The target was an HPt domain-containing protein from Alteromonadaceae.

Target sequence: MNDFPVLDKETALSRLANNHSLYNKVLVMFTEQAGEMLTMLEALPQDQIADQHLALHSLKGSAGEVGATRLFYTLQQIDQTLKTAPEHVTADQIEDVIAEIRRILNITAPGNPAA

Starting nanobody, numbered sequentially along its chain: DVQLVESGGGLVNPGGSLRLSCAASGRNIGFFITGWFRQAPGKEREFVVAITGRGRTNDAVSLEGRFTISRDNAKNTVYLQINSLRPEDTAVYYCASGNDIIGFFTGRPEDWDYWGQGTLVTVSS

Folding the sequences together gives this model.
């Protein structure tokens, strides 16, 4: 998992016939979705995270579309736990999702690193 | 199980307006992409308009803004407002749901997961 890039833009672009305009639109919508998830995960008690299964599943799909490969596999792990044994979701799984969302949002932030 | 049920179709005069409804179940429209397509007799299914769970919209440029999508999250229902109706708008209108951001922008039917049965809109000529 940690050997995957945070964002595999080249692979995602190739699936879109290198349409940069489309990719950028998809990426913007993904980062908005990811930011909402981050805010929610930071605010909710752990025992309420299972109520967000559909939202987490949706974000997993979006991460795959933009090439957010690390986040995709992190979400896949918690998605599987939520499908089979929601009470087994751990604090570590939630923290891993939070960390990977922060990482992808940091590298996709608009402008230069100084901004 | 995801189900999408369209309603509100009917016969209308040119220049009139109509509002279609799509009641969704098994999928929360606040977290998925919902859209409207239409299929005129003898033509392929074409994209009309879509809305994301966050409320962003995308409409087909060829329809000149006459079609407006909206939603009511409390009722898990999406609406299509059709204004300035023309005979060429006669079609079966389909509600669709997807998880694919790409489908929201491209409007390709193959990028959408679930479909309603359709509701017929007839605009008299």
């Amino acid at each position: 998992m940690n050997d995957f890039p945070v964002l595999d833009k080249e692979t995602a672009l190739s699936r879109l016939a290198n349409n940069h305009s489309l990719y950028n639109k998809v990426l913007v919508m993904f980062t908005e979705q990811a930011g909402e998830m981050l805010t929610m995960l930071e605010a909710l008690p752990q025992d309420q995270i299972a109520d967000q299964h559909l939202a987490l599943h949706s974000l997993k799909g979006s991460a795959g579309e933009v090439g957010a490969t690390r986040l995709f596999y992190t979400l896949q792990q918690i998605d599987q736990t939520l499908k089979t044994a929601p009470e087994h979701v751990t604090a570590d799984q939630i923290e891993d999702v939070i960390a990977e969302i922060r990482r992808i949002l940091n590298i996709t932030a608009p402008g230069n690193p100084a901004a | 199980d995801v189900q999408l049920v369209e309603s509100g179709g009917g016969l209308v005069n040119p220049g009139g307006s109509l509002r279609l409804s799509c009641a969704a179940s098994g999928r929360n429209i606040g977290f998925f992409i919902t859209g409207w397509f239409r299929q005129a007799p003898g033509k392929e299914r074409e994209f009309v308009v879509a809305i994301t769970g966050r409320g962003r919209t995308n409409d087909a440029v060829s329809l000149e803004g006459r079609f407006t999508i909206s939603r009511d999250n409390a009722k898990n229902t999406v609406y299509l407002q059709i204004n300035s109706l023309r005979p060429e708008d006669t079609a079966v209108y389909y509600c669709a749901s997807g998880n694919d951001i790409i489908g929201f922008f491209t409007g390709r039917p193959e990028d959408w997961d679930y479909w309603g049965q359709g509701t017929l809109v007839t605009v008299s000529s």

All structures and effects on binding described here were computed, and none was tested by experiment.

Bearing the p.Arg54Lys/p.Thr106Asn substitutions, the binder was predicted to bind less strongly than the starting design, which remained the current lead. In CDR2, Arg54 had formed salt bridges with the target's Glu32 and Glu36, while Thr106 in CDR3 had rested against the target's Leu22. Lysine keeps the charge but lacks arginine's broad hydrogen-bonding group, and asparagine is a more polar neighbor for a leucine. Either change could have mattered, but the mutant could not be placed reliably on the target.

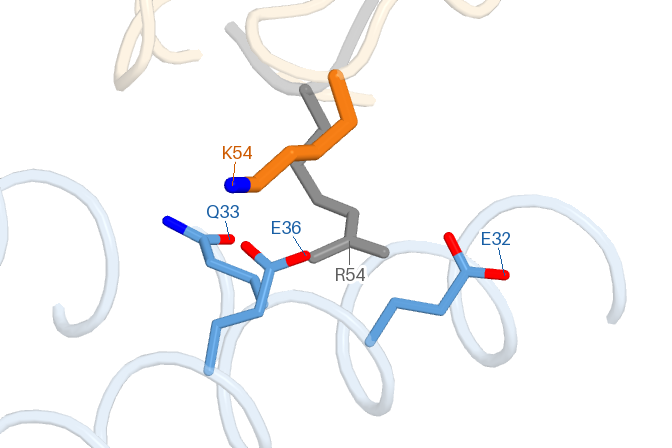
The p.Arg54Lys substitution, with the old side chain in gray, the new one in orange, and target residues Glu32, Gln33 and Glu36 in blue. Each close-up shows one of several predicted models, with close polar atoms joined by dashes; the description keeps to bonds found in a majority of the models.

Next came p.Asp100Leu, and the prediction was greatly enhanced binding. The binder's Asp100, in CDR3, had held its negative charge close to that of the target's Glu65. Leucine kept the contact without the charge, so relief of repulsion was the likely benefit, perhaps helped by packing along the glutamate's carbon chain. The binder's neighboring Ile102 also traded contact with target Glu65 for target Leu22. This mutant became the current lead.

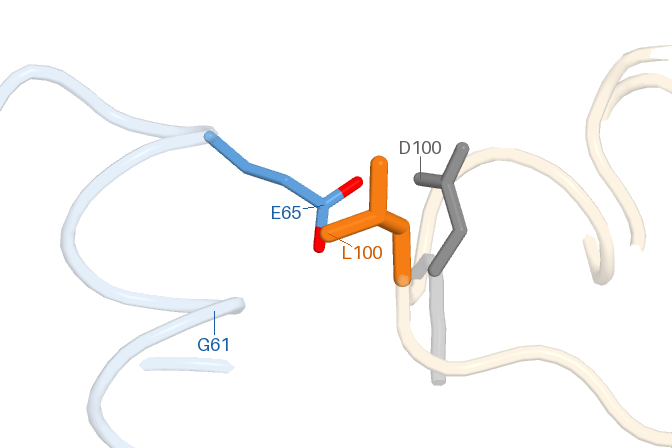
The p.Asp100Leu substitution beside target residues Gly61 and Glu65.

Mutant p.Ile101Leu/p.Gly103Pro behaved in the model as a much improved binder. In CDR3, Leu101 preserved the packing against target Val26 and Met29 and the backbone hydrogen bond to target Glu65, and also reached target Ser62. The binder's Ile102 left target Leu22 for Val26 and Glu65. Pro103 only grazed target Glu65, where glycine had made no lasting contact, so any benefit from it may have come from stiffening the loop. The contributions could not be separated, and both substitutions passed into the current lead.

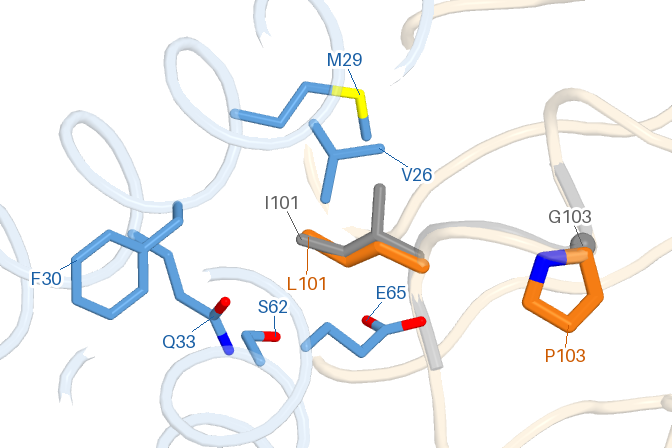
The p.Ile101Leu/p.Gly103Pro substitutions with target residues including Val26, Met29, Ser62 and Glu65.

Swapping in p.Asn28Ala/p.Thr52Ala gave a stronger predicted binder. In CDR1, Ala28 gave up a faint contact with target Leu54, and in CDR2, Ala52 lay against target Met29 as threonine had. The larger changes were nearby: the binder's Phe32 moved from target Ser58 onto Met29, Glu32 and Gln33, while its Phe31 lost contact with target Ala55 and a backbone hydrogen bond to Ser58. The smaller side chains may have allowed CDR1 to resettle, though neither was tested alone. The current lead took on both.

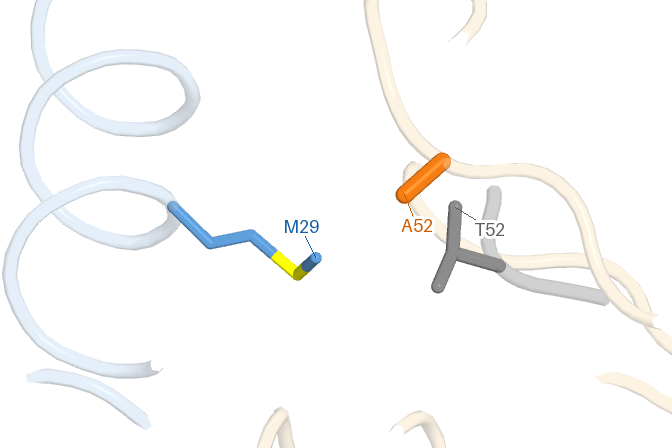
The p.Thr52Ala substitution next to target residue Met29.

With p.Pro103Arg, the binder was expected to bind far less strongly than the current lead. Proline had only brushed target Glu65, and arginine found no steady partner despite its opposite charge. Elsewhere in CDR3, Asn99 lost its packing and backbone hydrogen bond with target Ser58. This suggested that proline mattered through the shape it gave the loop, and it was retained.

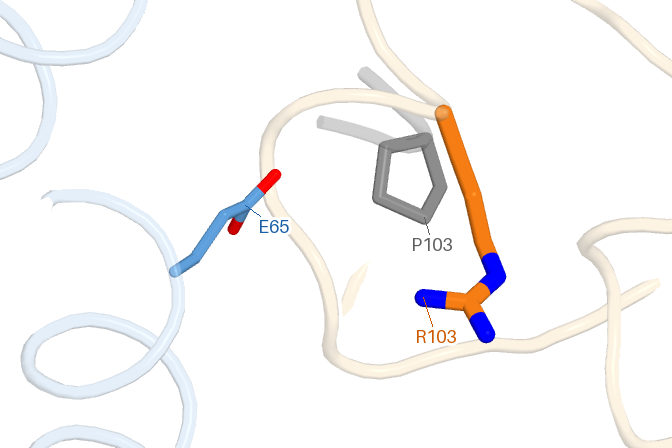
The p.Pro103Arg substitution near target residue Glu65.

For p.Phe32Ser/p.Arg54Asn, the predicted call was reduced binding. The binder's Phe32 had spread across target Met29, Glu32, Gln33 and Glu36, whereas the small, polar serine made no stable contact. Its Arg54, by now only skimming target Glu36, gave way to an asparagine that hydrogen-bonded to target Glu32. The binder's Phe31 and Tyr114 also came off target Leu54. Lost packing plausibly outweighed the new bond, and neither substitution was kept.

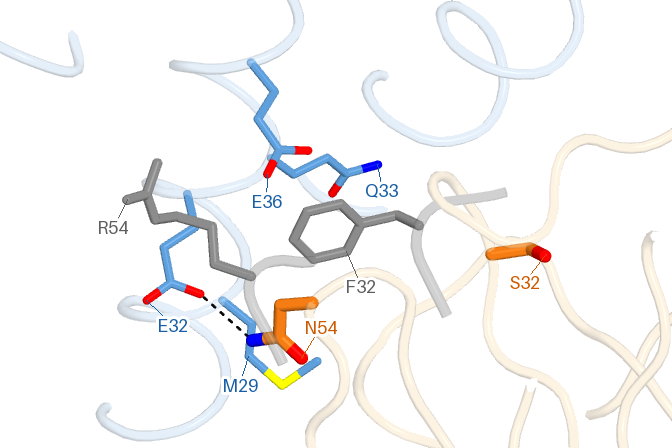
The p.Phe32Ser/p.Arg54Asn substitutions with target residues Met29, Glu32, Gln33 and Glu36.

Mutant p.Phe105Thr was modeled as a severely compromised binder and was dropped. In the current lead, the ring of CDR3 residue Phe105 covered target Leu22, Lys25, Val26 and Met29, a largely nonpolar patch along one face of a helix. Threonine was probably too short and too polar to cover the same surface, although no dependable model of its complex emerged to confirm this.

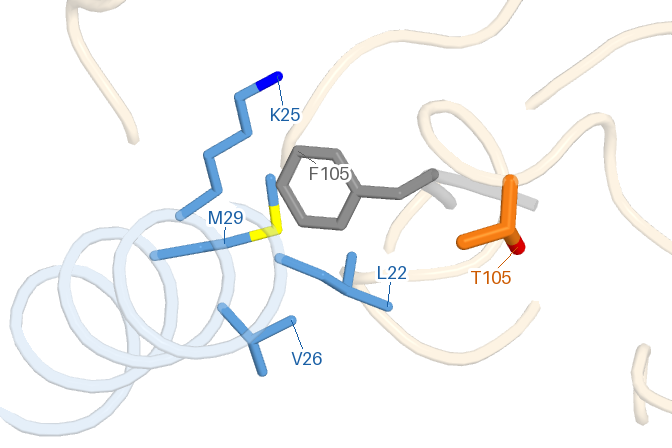
The p.Phe105Thr mutant laid onto the current lead's pose, with target residues Leu22, Lys25, Val26 and Met29.

Introducing p.Leu101Phe/p.Tyr114Phe left a far weaker binder in the prediction, and the current lead stood. The binder's Leu101 had nestled among target Val26, Met29, Phe30 and Ser62, while Tyr114, at the end of CDR3, had leaned on target Leu54. A rigid ring may have been too bulky for the leucine's niche. However, the mutant's placement was uncertain, and a cost from removing the tyrosine hydroxyl could not be excluded.

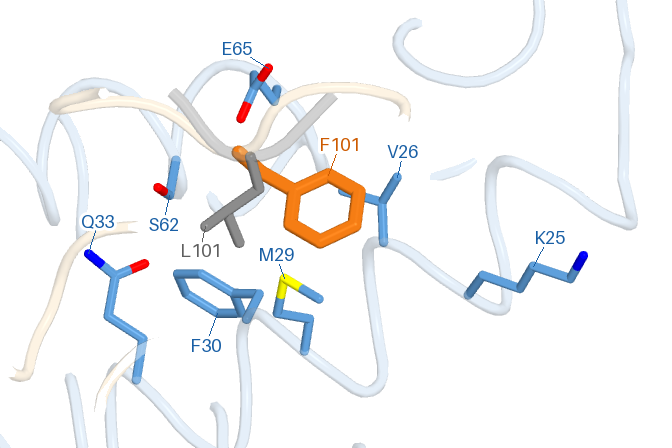
The p.Leu101Phe substitution laid onto the current lead's pose, with target residues including Val26, Met29, Phe30 and Ser62.

Carrying p.Phe105Asp, the binder was computed to bind the target much less strongly. No trustworthy arrangement replaced the one in which its Phe105 had met target Leu22, Lys25, Val26 and Met29. Aspartate might seem a natural partner for that lysine, but burying a charge against mostly nonpolar side chains is costly. As with threonine, loss of the broad ring was a likely cause, and phenylalanine stayed.

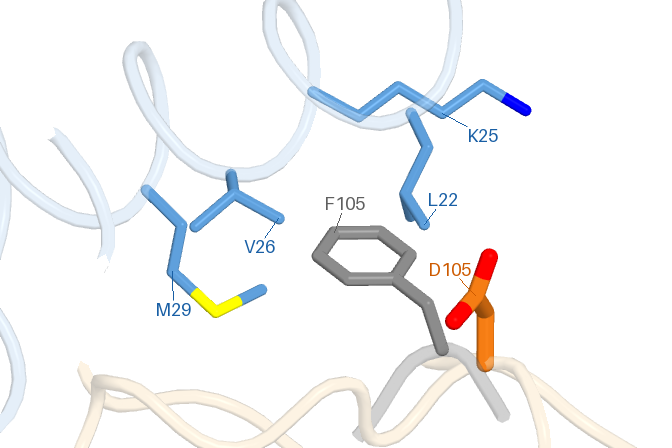
The p.Phe105Asp mutant superimposed on the current lead's pose, with target residues Leu22, Lys25, Val26 and Met29.

The next mutant was p.Asn99Gly, for which the prediction was sharply reduced binding. The binder's Asn99 had packed against target Ser58 and made a backbone hydrogen bond to it. Glycine can still form backbone bonds, but it has no side chain to pack and adds flexibility, which may have unsettled the CDR3 residues that follow. The complex could not be modeled with confidence, and the substitution was set aside.

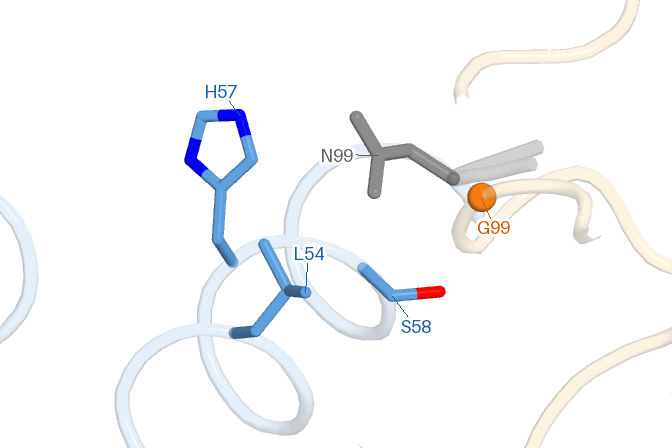
The p.Asn99Gly mutant laid onto the current lead's pose, with target residues Leu54, His57 and Ser58.

Mutant p.Gly98Ser/p.Phe104Met emerged as a much poorer predicted binder and was not adopted. Locally, little changed in CDR3: Ser98 lost glycine's marginal contact with target Ser58, and Met104 sat against target Met29 as phenylalanine had. Yet the whole binder shifted. Its Phe32 left target Met29, Glu32 and Gln33, and its Asp59 came close to the like charge of target Glu32. That rearrangement probably explained the loss, but either substitution could have triggered it.

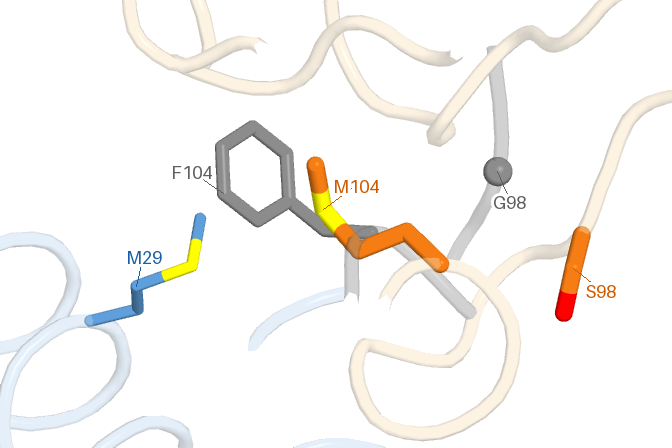
The p.Gly98Ser/p.Phe104Met substitutions with target residue Met29.

Swapping in p.Phe32Leu left the binder about equally good by prediction. Leucine abandoned the ring's contacts with target Met29, Glu32, Gln33 and Glu36 and settled on target Leu54, which the binder's Phe31 and Tyr114 no longer touched. Meanwhile, the binder's Arg54 packed against target Glu32 and Glu36, and its Phe31 against target Ala55. The gains appeared to balance the losses, suggesting that a ring was not essential here. With no clear advantage, the current lead kept Phe32.

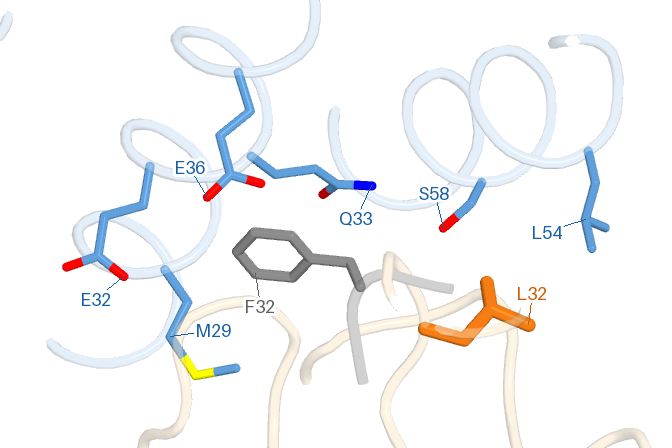
The p.Phe32Leu substitution with target residues Met29, Glu32, Gln33, Glu36, Leu54 and Ser58.

Bearing p.Leu101Phe/p.Tyr114Leu, the binder was predicted to hold the target far less strongly, and the pair was discarded. The binder's Leu101 had fitted among target Val26, Met29, Phe30 and Ser62, and its Tyr114 against target Leu54, but the new contacts could not be reliably assigned. Phe101 had now fared badly alongside two different residues at binder position 114. This strengthened the case for crowding without proving it, since both mutants also lacked the tyrosine.

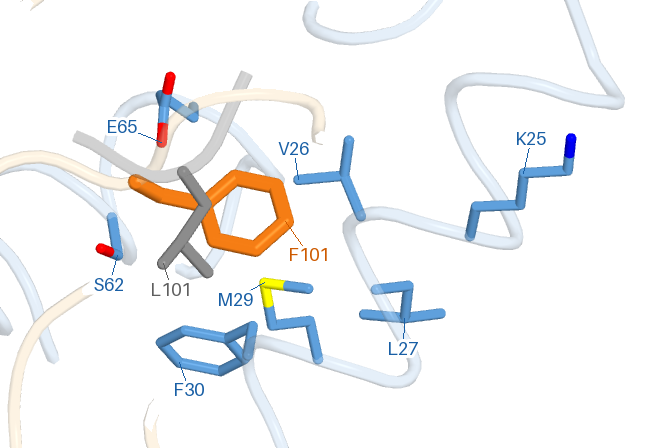
The p.Leu101Phe substitution superimposed on the current lead's pose, with target residues including Val26, Leu27, Met29, Phe30 and Ser62.

For p.Arg27Leu/p.Pro103His, the computed verdict was a large drop in binding. In CDR1, Arg27 had packed against target His53 and hydrogen-bonded to it, while Pro103 in CDR3 had lightly touched target Glu65. Neither replacement held a contact, and the binder shifted, drawing its Phe32 away from target Met29, Glu32 and Gln33. The earlier p.Pro103Arg result made loss of proline a plausible cause, though losing the arginine may have added to it. The current lead was unchanged.

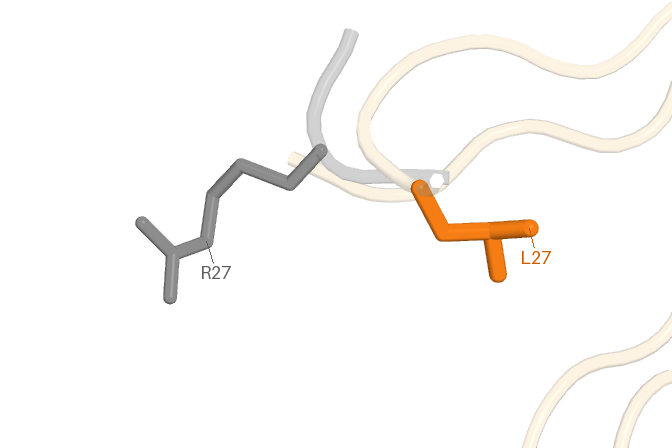
The p.Arg27Leu substitution, with the old binder laid onto the new pose and no target residue close enough to be drawn.

Mutant p.Phe32Gln/p.Asn99Gln behaved as a compromised binder in the model and was not carried forward. The binder's Gln32 left the ring's site around target Met29, packed against target Ser58, and hydrogen-bonded to that residue's backbone and to target Gln33 and Ser62. Its Gln99 lost asparagine's hold on target Ser58 and scarcely reached His57. As the binder moved, its Arg56 lost a salt bridge to target Glu32. The new hydrogen bonds apparently did not compensate, perhaps because polar groups must shed water to form them.

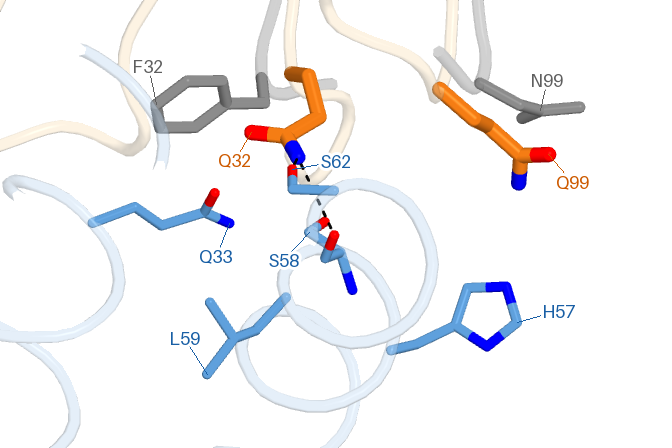
The p.Phe32Gln/p.Asn99Gln substitutions, with the old binder laid onto the new pose, beside target residues including Gln33, His57, Ser58 and Ser62.

Introducing p.Arg27Asn/p.Phe105Tyr left predicted binding about the same, so the current lead was retained. The binder's Tyr105 covered target Leu22, Lys25, Val26 and Met29 just as phenylalanine had, consistent with that patch favoring an aromatic ring. Its Asn27 lost arginine's contacts with target His53, and its Ala52 slipped off target Met29. Those contacts therefore seemed dispensable, unless a gain from tyrosine masked their loss.

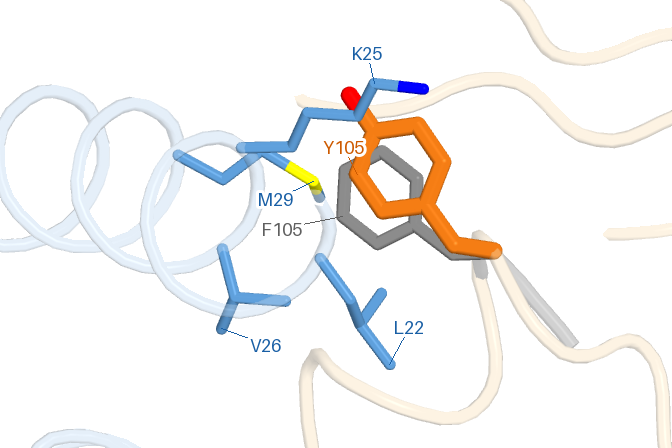
The p.Phe105Tyr substitution with target residues Leu22, Lys25, Val26 and Met29.

The best design overall carried p.Asn28Ala/p.Thr52Ala/p.Asp100Leu/p.Ile101Leu/p.Gly103Pro. It was predicted to bind far better than the starting nanobody, and its interface was modeled with confidence.

Final sequence: DVQLVESGGGLVNPGGSLRLSCAASGRAIGFFITGWFRQAPGKEREFVVAIAGRGRTNDAVSLEGRFTISRDNAKNTVYLQINSLRPEDTAVYYCASGNLLIPFFTGRPEDWDYWGQGTLVTVSS

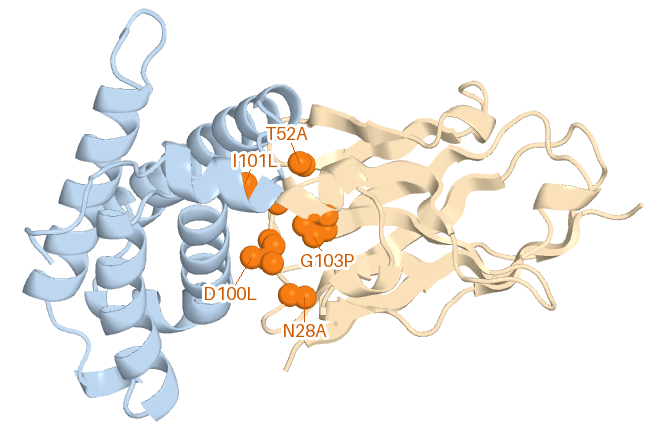
The whole final complex, with the target in pale blue, the binder in pale orange and the side chains that differ from the start as orange spheres.

Taken together, the predictions favored a largely nonpolar CDR3 laid against the target's helices. The binder did best with uncharged Leu100 beside target Glu65, with Leu101 among target Val26, Met29, Phe30 and Ser62, and with Ile102 against target Leu16 and Val26. Backbone hydrogen bonds tied the latter two to target Glu65. The binder's Phe104 rested on target Met29, and its position 105 called for an aromatic ring, phenylalanine or apparently tyrosine, over the target patch from Leu22 to Met29. Its Asn99, anchored on target Ser58, and its Pro103 probably held the loop in shape.

Around that core, the models favored phenylalanine or leucine at binder position 32 and the alanine pair at 28 and 52, with the binder's Arg56 bridging to target Glu32. They argued against an acidic residue at binder position 100, small polar or charged residues at 105, glycine at 99 and replacement of Pro103. On the weaker evidence of paired substitutions, they also disfavored a bulky ring at 101 and polar side chains at 32.